# Shaping a minibinder against streptococcal PpaX

The surface this binder covers on PpaX, a pyrophosphatase from Streptococcus, has two parts. One is largely helical, with aromatic side chains lying among lysines. The other is built mostly from loops and mixes charged residues with glycines and a few hydrophobic groups.

Target sequence: MTTLIWDFDGTLVDSYEAIGEALKDTYAHYDLTFNEEWVMSFIIKESVKALLYKVAKEEDLDFAELSSFFKKEQEANDHKINPMPHMAEILKQTKQAGVSHFVYTHKGITANDVLERLGVHQYFTEVVTSANGFARKPEPEAIDYLLEKYHLDKSDTYYVGDRRIDVEAAENAGIKSINLGQPNSKINQKIADLSDIPVLLKA

Starting binder, 75 residues: MSGYYRELSLEDLKEFYNEVKAEEEEAFKEGRKAGLSKEQILRQLLSSFLYDELPLKVLERAIKEKKKENEKNNQ

A model of the two together, with the target as the first chain:
Amino acid sequence: MTTLIWDFDGTLVDSYEAIGEALKDTYAHYDLTFNEEWVMSFIIKESVKALLYKVAKEEDLDFAELSSFFKKEQEANDHKINPMPHMAEILKQTKQAGVSHFVYTHKGITANDVLERLGVHQYFTEVVTSANGFARKPEPEAIDYLLEKYHLDKSDTYYVGDRRIDVEAAENAGIKSINLGQPNSKINQKIADLSDIPVLLKA
Amino acid sequence: MSGYYRELSLEDLKEFYNEVKAEEEEAFKEGRKAGLSKEQILRQLLSSFLYDELPLKVLERAIKEKKKENEKNNQ
């Protein structure tokens, strides 16, 4: 039986648009010029936390206050988290073909709320979040948990993600990887978008 | 270590670490007051800011690397 274990942010959903809006609103609150291209490039390369520390130092702002304001703005924009292209279609199509689906994410249990809102929670047998308390990627603990609990076939199980640590987690667990951003390797298959997955699985 | 962390002085890295640590401590304080478990508090912190991209361990490693650089440059 083919199994797909999914990352959440950047794979099933596009969290960066919502984060970008929250950052734009945060910059506006502090009367800062928001260079969208530079900011989004920076947070993808470094992180939001590093951006906020950099802004606090450069603009002589209190980091804790800046971080707290951004947190409130991010929460206010959570409803703007959208599916990645073809997400629901691919989940439905592959489920009908007998594929098992799981989520493993560093996000908290609010991942469940987003999946419910997007009408796709039903496709996942289990959603593993940070609340489960497993070691974080690239450690294989959470993937090993799913493999053992559901008796999954390692040779036909894929971790689907968008970052290098996702490919590393798959490798450390001894399974295959499908990745939106990382090059092909002996265990990884790069895809352009989620619609490539049904074609890749039939091959 | 990321390019941004490499640009920071040892003093700035320590300050950054302390800011993140203080933020975590405040989140735990607020969460306990609200009746949340330790795990629930960590979950909220991580999901709100993608903080899991910059754990305190990453900053600890950056501080260690910067100390080695400073010792080497003092040779």
């Amino acid at each position: 039986m083919t199994t797909l274990i999914w990352d959440f942010d950047g794979t099933l959903v596009d969290s960066y648009e919502a984060i970008g809006e929250a950052l734009k609103d945060t910059y506006a609150h502090y009367d800062l010029t928001f260079n969208e291209e530079w900011v989004m490039s920076f947070i993808i390369k470094e992180s939001v936390k590093a951006l906020l520390y950099k802004v606090a130092k450069e603009e002589d702002l209190d980091f804790a206050e800046l971080s707290s304001f951004f947190k409130k703005e991010q929460e206010a924009n959570d409803h703007k988290i959208n599916p990645m292209p073809h997400m629901a279609e691919i989940l439905k199509q592959t489920k009908q073909a007998g594929v098992s689906h799981f989520v493993y994410t560093h996000k908290g249990i609010t991942a469940n709320d987003v999946l419910e809102r997007l009408g796709v929670h039903q496709y996942f047998t289990e959603v593993v979040t940070s609340a489960n308390g497993f070691a974080r990627k690239p450690e294989p603990e959470a993937i090993d948990y799913l493999l053992e609990k559901y008796h999954l076939d390692k040779s036909d199980t894929y971790y689907v993600g968008d970052r290098r640590i996702d490919v590393e987690a798959a490798e450390n667990a001894g399974i295959k990887s499908i990745n939106l951003g990382q090059p092909n390797s002996k265990i990884n298959q790069k895809i352009a978008d989620l619609s490539d997955i049904p074609v890749l699985l039939k091959a | 270590m990321s390019g941004y962390y490499r640009e920071l002085s040892l003093e700035d890295l320590k300050e950054f670490y302390n800011e993140v640590k203080a933020e975590e401590e405040e989140a735990f304080k607020e969460g306990r007051k609200a009746g949340l478990s330790k795990e629930q508090i960590l979950r909220q912190l991580l999901s709100s800011f993608l903080y899991d991209e910059l754990p305190l361990k990453v900053l600890e490693r950056a501080i260690k690397e910067k100390k080695k650089e400073n010792e080497k440059n003092n040779q």

At the outset, the binder's N-terminal loop and first helix lie against target K49, A50, Y53, K57 and F63. The loop after its second helix reaches target I19, F70, K71, Q74 and R136. All structures and effects on binding here are computed predictions, not measurements. Each trial makes one or more swaps in the baseline, the best design so far, and is judged against it.

## 1. Y4M and E53Q

Swapping two binder loop residues, Y4M and E53Q, sharply reduces predicted binding. In the baseline, binder Y4 rests against target F42, E46, A50, Y53 and K54, whereas binder E53 has no consistent partner. The variant cannot be placed reliably on the target. Losing a broad ring from such a well-packed site is the likelier cause, though the two swaps are not tested separately.

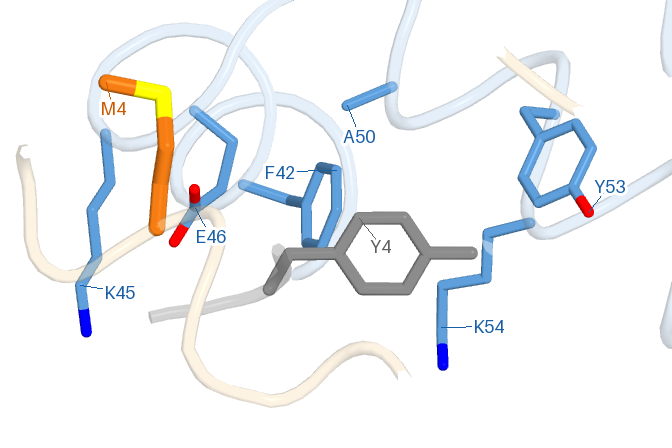
Y4M laid onto the earlier pose, with the old side chain in gray, the new one in orange, and target residues including F42, E46, A50, Y53 and K54 in blue. Only one of the repeated predictions is pictured each time, with dashes for its possible hydrogen bonds; the discussion ignores those that don't recur across predictions.

## 2. E19I

With E19I in the binder's first helix, predicted affinity decreases. The glutamate leans on target F63 and sits near the like charge of target D62, so a hydrophobic replacement looks reasonable on paper. Yet the variant has no dependable pose. Removing the charge is evidently not enough, and a short, beta-branched side chain may be the wrong shape here.

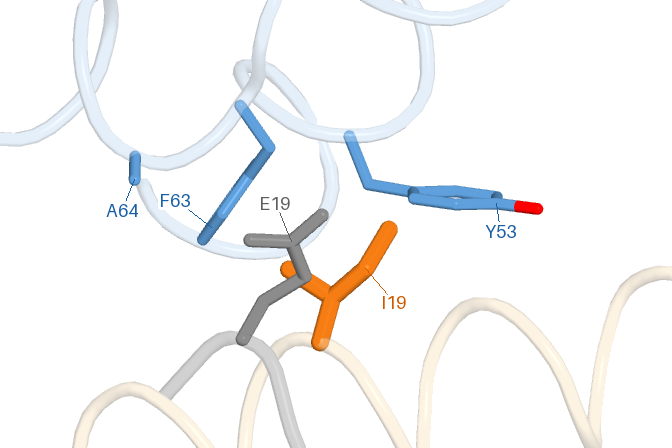
E19I beside target Y53, F63 and A64.

## 3. D12V and E39L

Pairing D12V in the first helix with E39L in the second gives much lower predicted affinity. Binder D12 forms a salt bridge with target K57 and hydrogen-bonds through its backbone to target Y53, while binder E39 only grazes target G133. The new complex is too uncertain to read. Valine might disturb the helix where it meets the target, but either swap could be responsible.

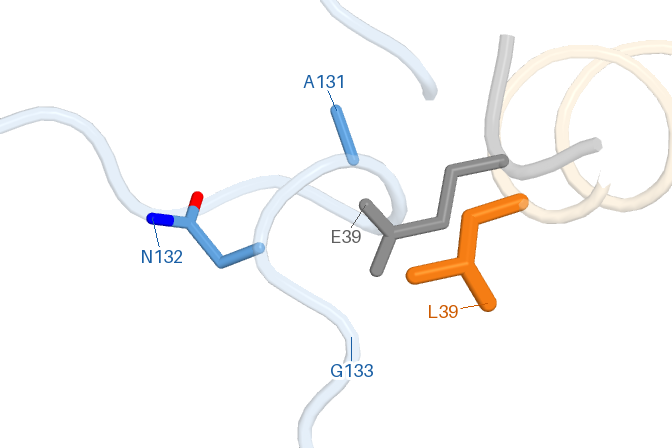
E39L laid onto the earlier pose, near target A131, N132 and G133.

## 4. F16P

Predicted binding is reduced by F16P. The phenylalanine projects from the first helix onto target K49, A50 and Y53, and the proline variant finds no convincing placement. Proline removes the ring and also lacks the amide hydrogen that a helix uses for its backbone bonds, so both packing and local structure may suffer.

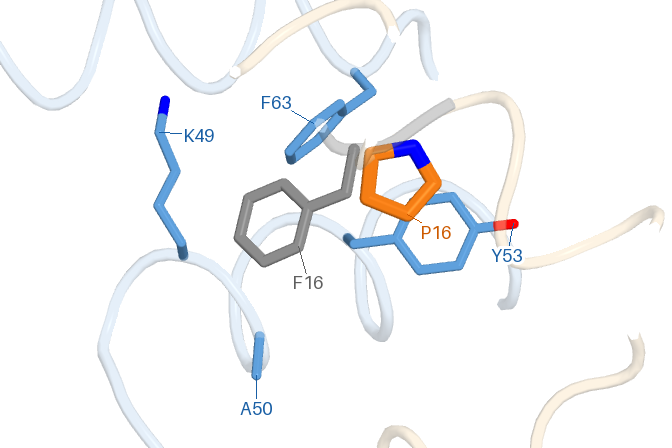
F16P among target K49, A50, Y53 and F63.

## 5. D52L and E53L

The neighboring loop swaps D52L and E53L lower predicted affinity, leaving the starting design as the baseline. Binder D52 only brushes target R136 at this stage, and binder E53 holds no steady contact. With no trustworthy pose for the variant, these contacts do not explain the loss. One possibility is that an acidic loop suits the basic target surface nearby.

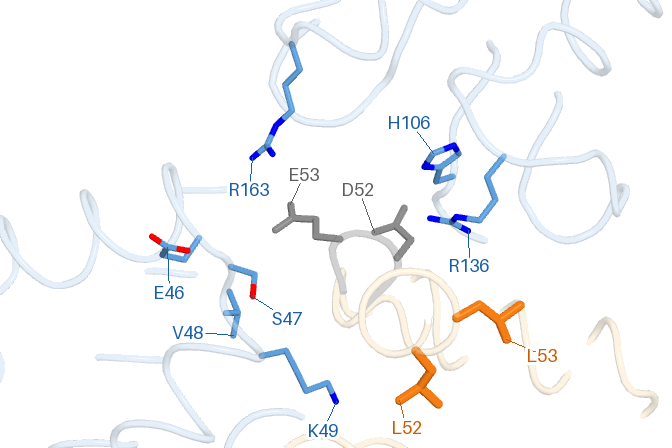
D52L and E53L laid onto the earlier pose, with target residues including K49, H106, R136 and R163.

## 6. L46Y and F49G

When L46Y and F49G enter the loop after the second helix, predicted affinity increases greatly. Before, binder L46 lies against target R136, and binder F49 against target F70 and K71. Afterward, both positions make backbone hydrogen bonds, binder Y46 to target R136 and binder G49 to target D9. Binder L54 also settles onto target R136.

Glycine allows backbone angles that other residues resist, so the loop may be seating itself differently once the phenyl ring is gone. The tyrosine could contribute too, and the credit belongs to the pair. Both swaps are carried forward.

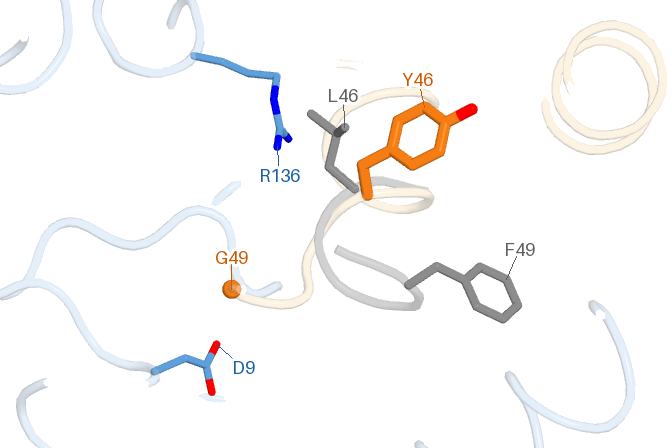
F49G and L46Y with target D9 and R136, the old binder laid onto the new pose.

## 7. E15Q and L54Y

Predicted binding is essentially unchanged by E15Q in the first helix together with L54Y in the loop. Binder E15 has a hydrogen bond to target Y53 and a salt bridge to target K57, and glutamine keeps only a light touch on each. At binder position 54, tyrosine lies on target R136 as leucine does. The glutamate's polar bonds seem dispensable, unless the tyrosine offsets their loss. Neither swap is kept.

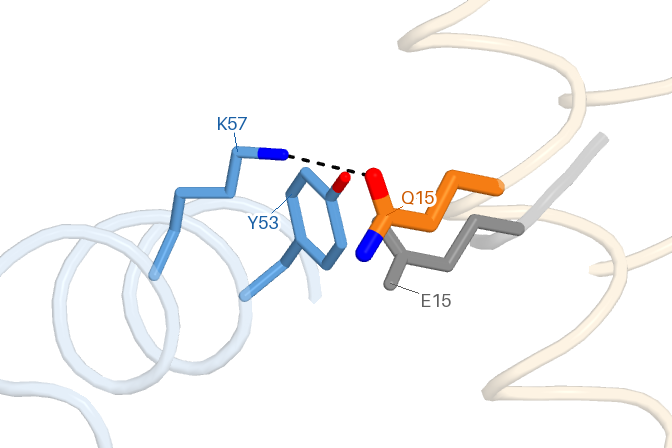
E15Q next to target Y53 and K57.

## 8. L45Y

L45Y, in the second helix, decreases predicted affinity. Leucine makes glancing contact with target K71, and the larger tyrosine merely skims target K49 and K71. Elsewhere, binder D12 loses its salt bridge to target K57 and binder D52 comes away from target I165. The added bulk may shift the binder while earning little packing of its own.

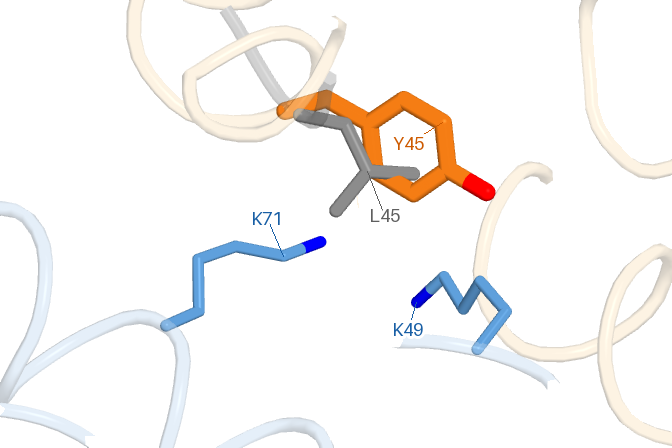
L45Y near target K49 and K71, the old binder laid onto the new pose.

## 9. E19W

Predicted binding is improved by E19W. Where glutamate rests on target F63 alone, tryptophan contacts both Y53 and F63 of the target. Its broad indole ring plausibly fills the space between the two aromatics. Isoleucine at this position reduces predicted binding in the starting design, which suggests that reach and a flat surface matter more than hydrophobicity alone. E19W joins the baseline.

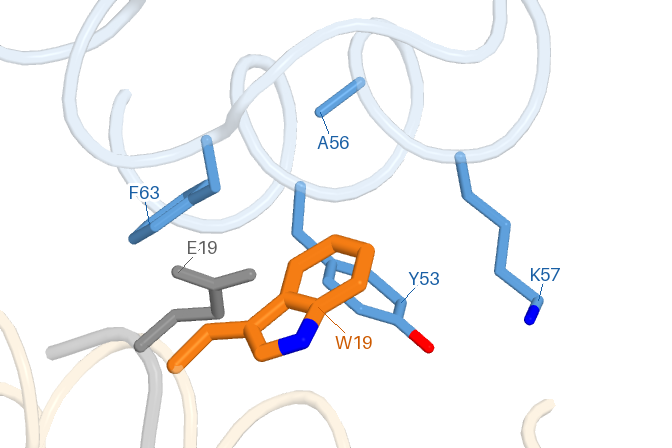
E19W with target Y53, A56, K57 and F63.

## 10. F16L

With F16L, predicted affinity is far lower. Leucine keeps contact with target Y53 and picks up target F63, but gives up the phenylalanine's packing against target K49 and A50. The effects spread: binder V20 leaves target F63, and binder D52 leaves target I165. New hydrogen bonds, from the backbone of binder G3 to target E46 and from binder R43 to the backbone of target A135, do not compensate. The site appears to need an aromatic ring.

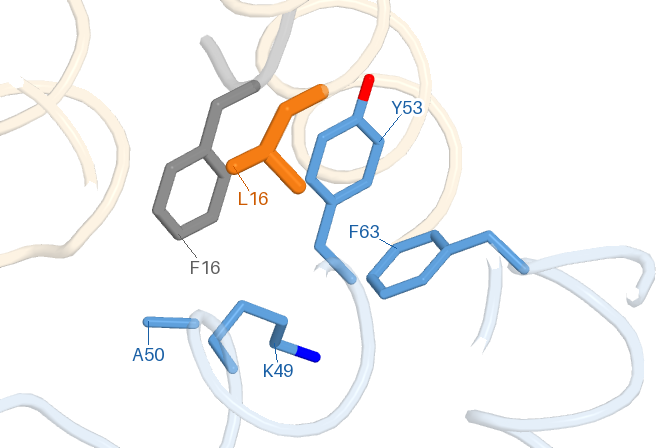
F16L against target K49, A50, Y53 and F63.

## 11. F16L and D52W

Combining F16L with the loop swap D52W also reduces predicted binding heavily. In this baseline, binder D52 nestles against target R163 and I165 and forms a salt bridge with that arginine, which tryptophan cannot do. The ring covering target K49, A50 and Y53 is gone as well, and no reliable complex emerges. Because F16L alone causes a large drop, the effect of D52W is unknown, except that it brings no rescue.

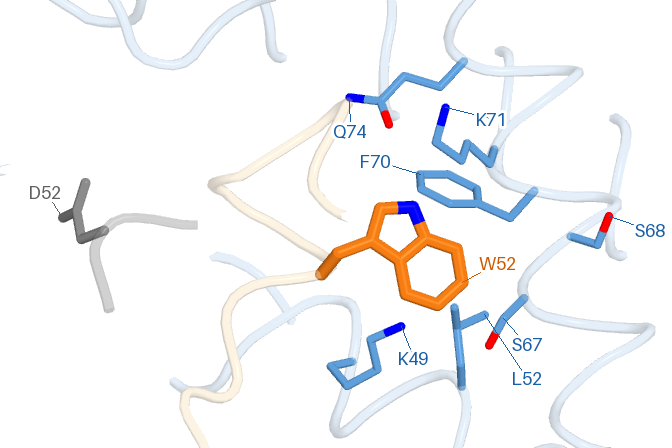
D52W laid onto the earlier pose, with target residues including K49, S67, F70, K71 and Q74.

## 12. E15F

Predicted affinity decreases steeply with E15F. The glutamate lies along target Y53, hydrogen-bonds to it and pairs with target K57, while the variant's position is too uncertain to assign contacts. Since glutamine is tolerated in trial 7, alongside another swap, lost charge is probably not the whole story. A rigid, nonpolar ring may fit poorly where a flexible polar chain sits comfortably.

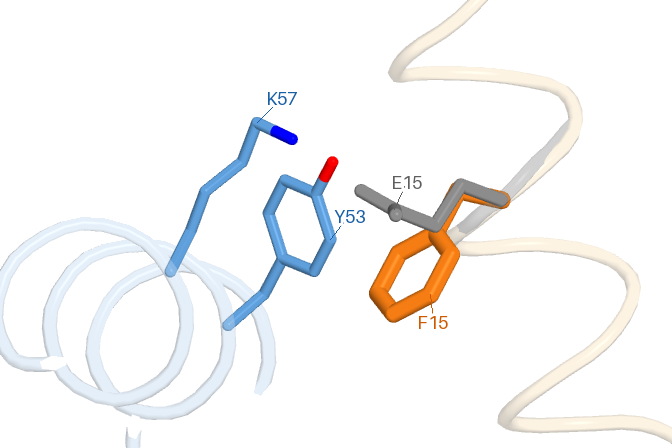
E15F laid onto the earlier pose, beside target Y53 and K57.

## 13. L8V

L8V, in the N-terminal loop, leaves predicted binding about the same. Leucine reaches target Y53, whereas the shorter valine has no lasting contact. Binder W19 gains packing against target A56, and binder Y5 loses it against target A50. The leucine's contact seems peripheral, or these shifts balance out. The baseline keeps L8.

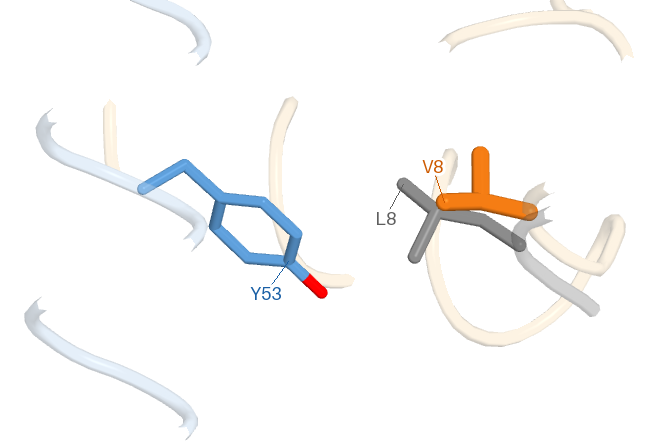
L8V near target Y53.

## 14. R43G

Predicted affinity is higher with R43G in the second helix. The arginine looks useful, lying across target S130, G133 and F134 and hydrogen-bonding to the backbones of the last two. Glycine only just reaches target H106, S130 and R136.

The new contacts come from its neighbors. Binder E39 now presses on target G133 and F134, and binder Q40 hydrogen-bonds to the backbone of target A131. Removing the long side chain probably lets the helix approach this target loop more closely, outweighing glycine's usual cost to helix stability. The swap is carried forward.

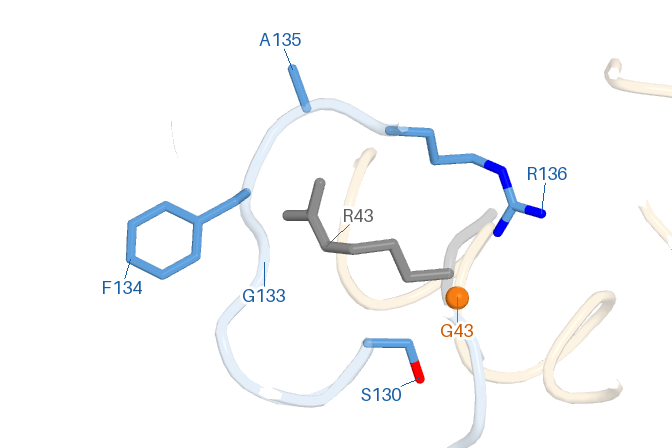
R43G facing target S130, G133, F134, A135 and R136.

## 15. F16Y

F16Y makes no appreciable difference to predicted affinity. Tyrosine preserves the packing against target K49, A50 and Y53 and adds a hydrogen bond to the backbone of target A50, while binder Y5 loses contact with that alanine. Set beside the proline and leucine results, this points to the ring as the important feature and the hydroxyl as optional. Phenylalanine stays.

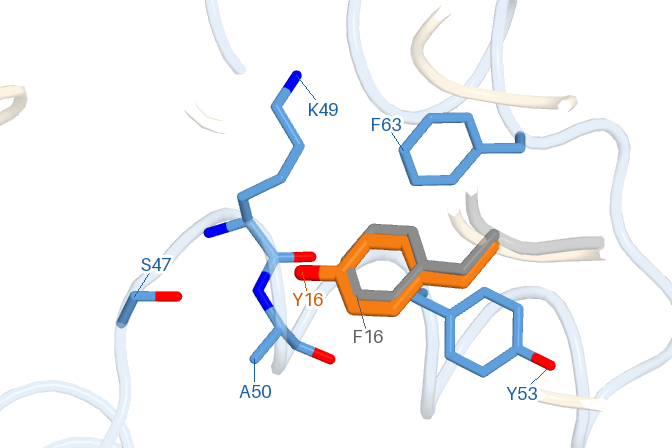
F16Y with target S47, K49, A50, Y53 and F63.

## 16. D12E

After D12E in the first helix, predicted binding is effectively unchanged. The backbone hydrogen bond to target Y53 survives, but the salt bridge to target K57 does not. That bridge seems to matter little, perhaps because binder E15 can pair with the same lysine. The swap is not adopted.

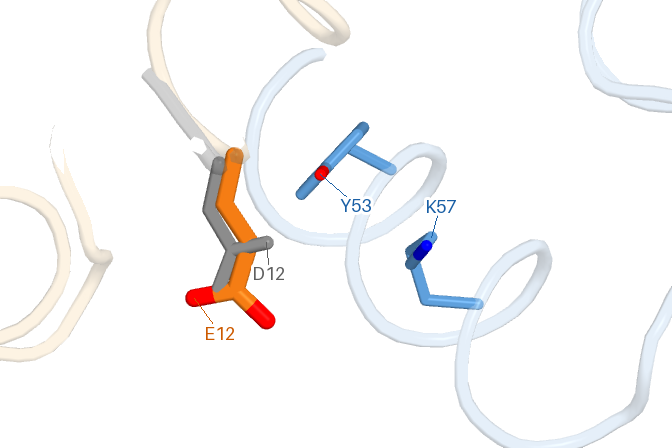
D12E beside target Y53 and K57.

## The best design and what PpaX favors

The best design carries E19W, R43G, L46Y and F49G. Its predicted affinity is far higher than that of the start, and its interface is modelled with confidence.

Final sequence: MSGYYRELSLEDLKEFYNWVKAEEEEAFKEGRKAGLSKEQILGQLYSSGLYDELPLKVLERAIKEKKKENEKNNQ

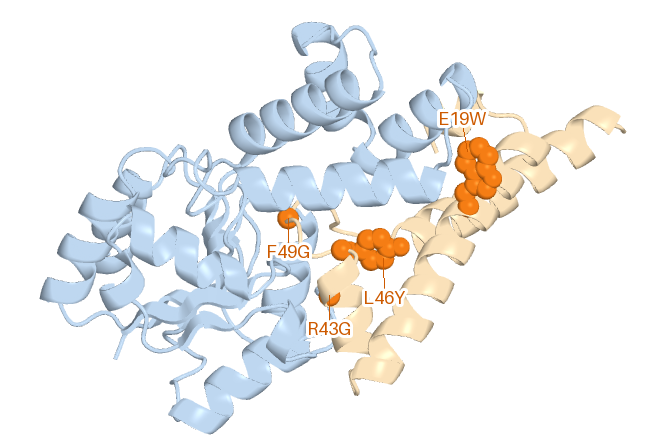
The whole final complex, with the target in pale blue, the binder in pale orange and the side chains that differ from the start as orange spheres.

On the helical surface, the predictions favor aromatic rings gathered around target Y53. Binder position 16 needs phenylalanine or tyrosine over target K49, A50 and Y53, and position 19 does best with tryptophan spanning target Y53 and F63. Binder Y4 is worth preserving for its broad packing, although it is only tested in a double swap. Binder position 15 appears to prefer a flexible polar residue, while position 12 accepts either acid and position 8 either leucine or valine.

Against the target's loops, the predictions favor close approach and backbone hydrogen bonds. That means glycine at binder position 43, and the pairing of Y46 with G49, whose backbone reaches target D9. Binder Y46 itself shows no steady contact in the final model. An aspartate at binder position 52 complements target R163, though its contribution is never isolated.

The predictions argue against leucine or proline at binder position 16, isoleucine at 19, phenylalanine at 15 and tyrosine at 45. Bulk appears to pay where a ring can lie against the target's own aromatics, while near the target loop around G133, a binder is expected to do better by leaving room.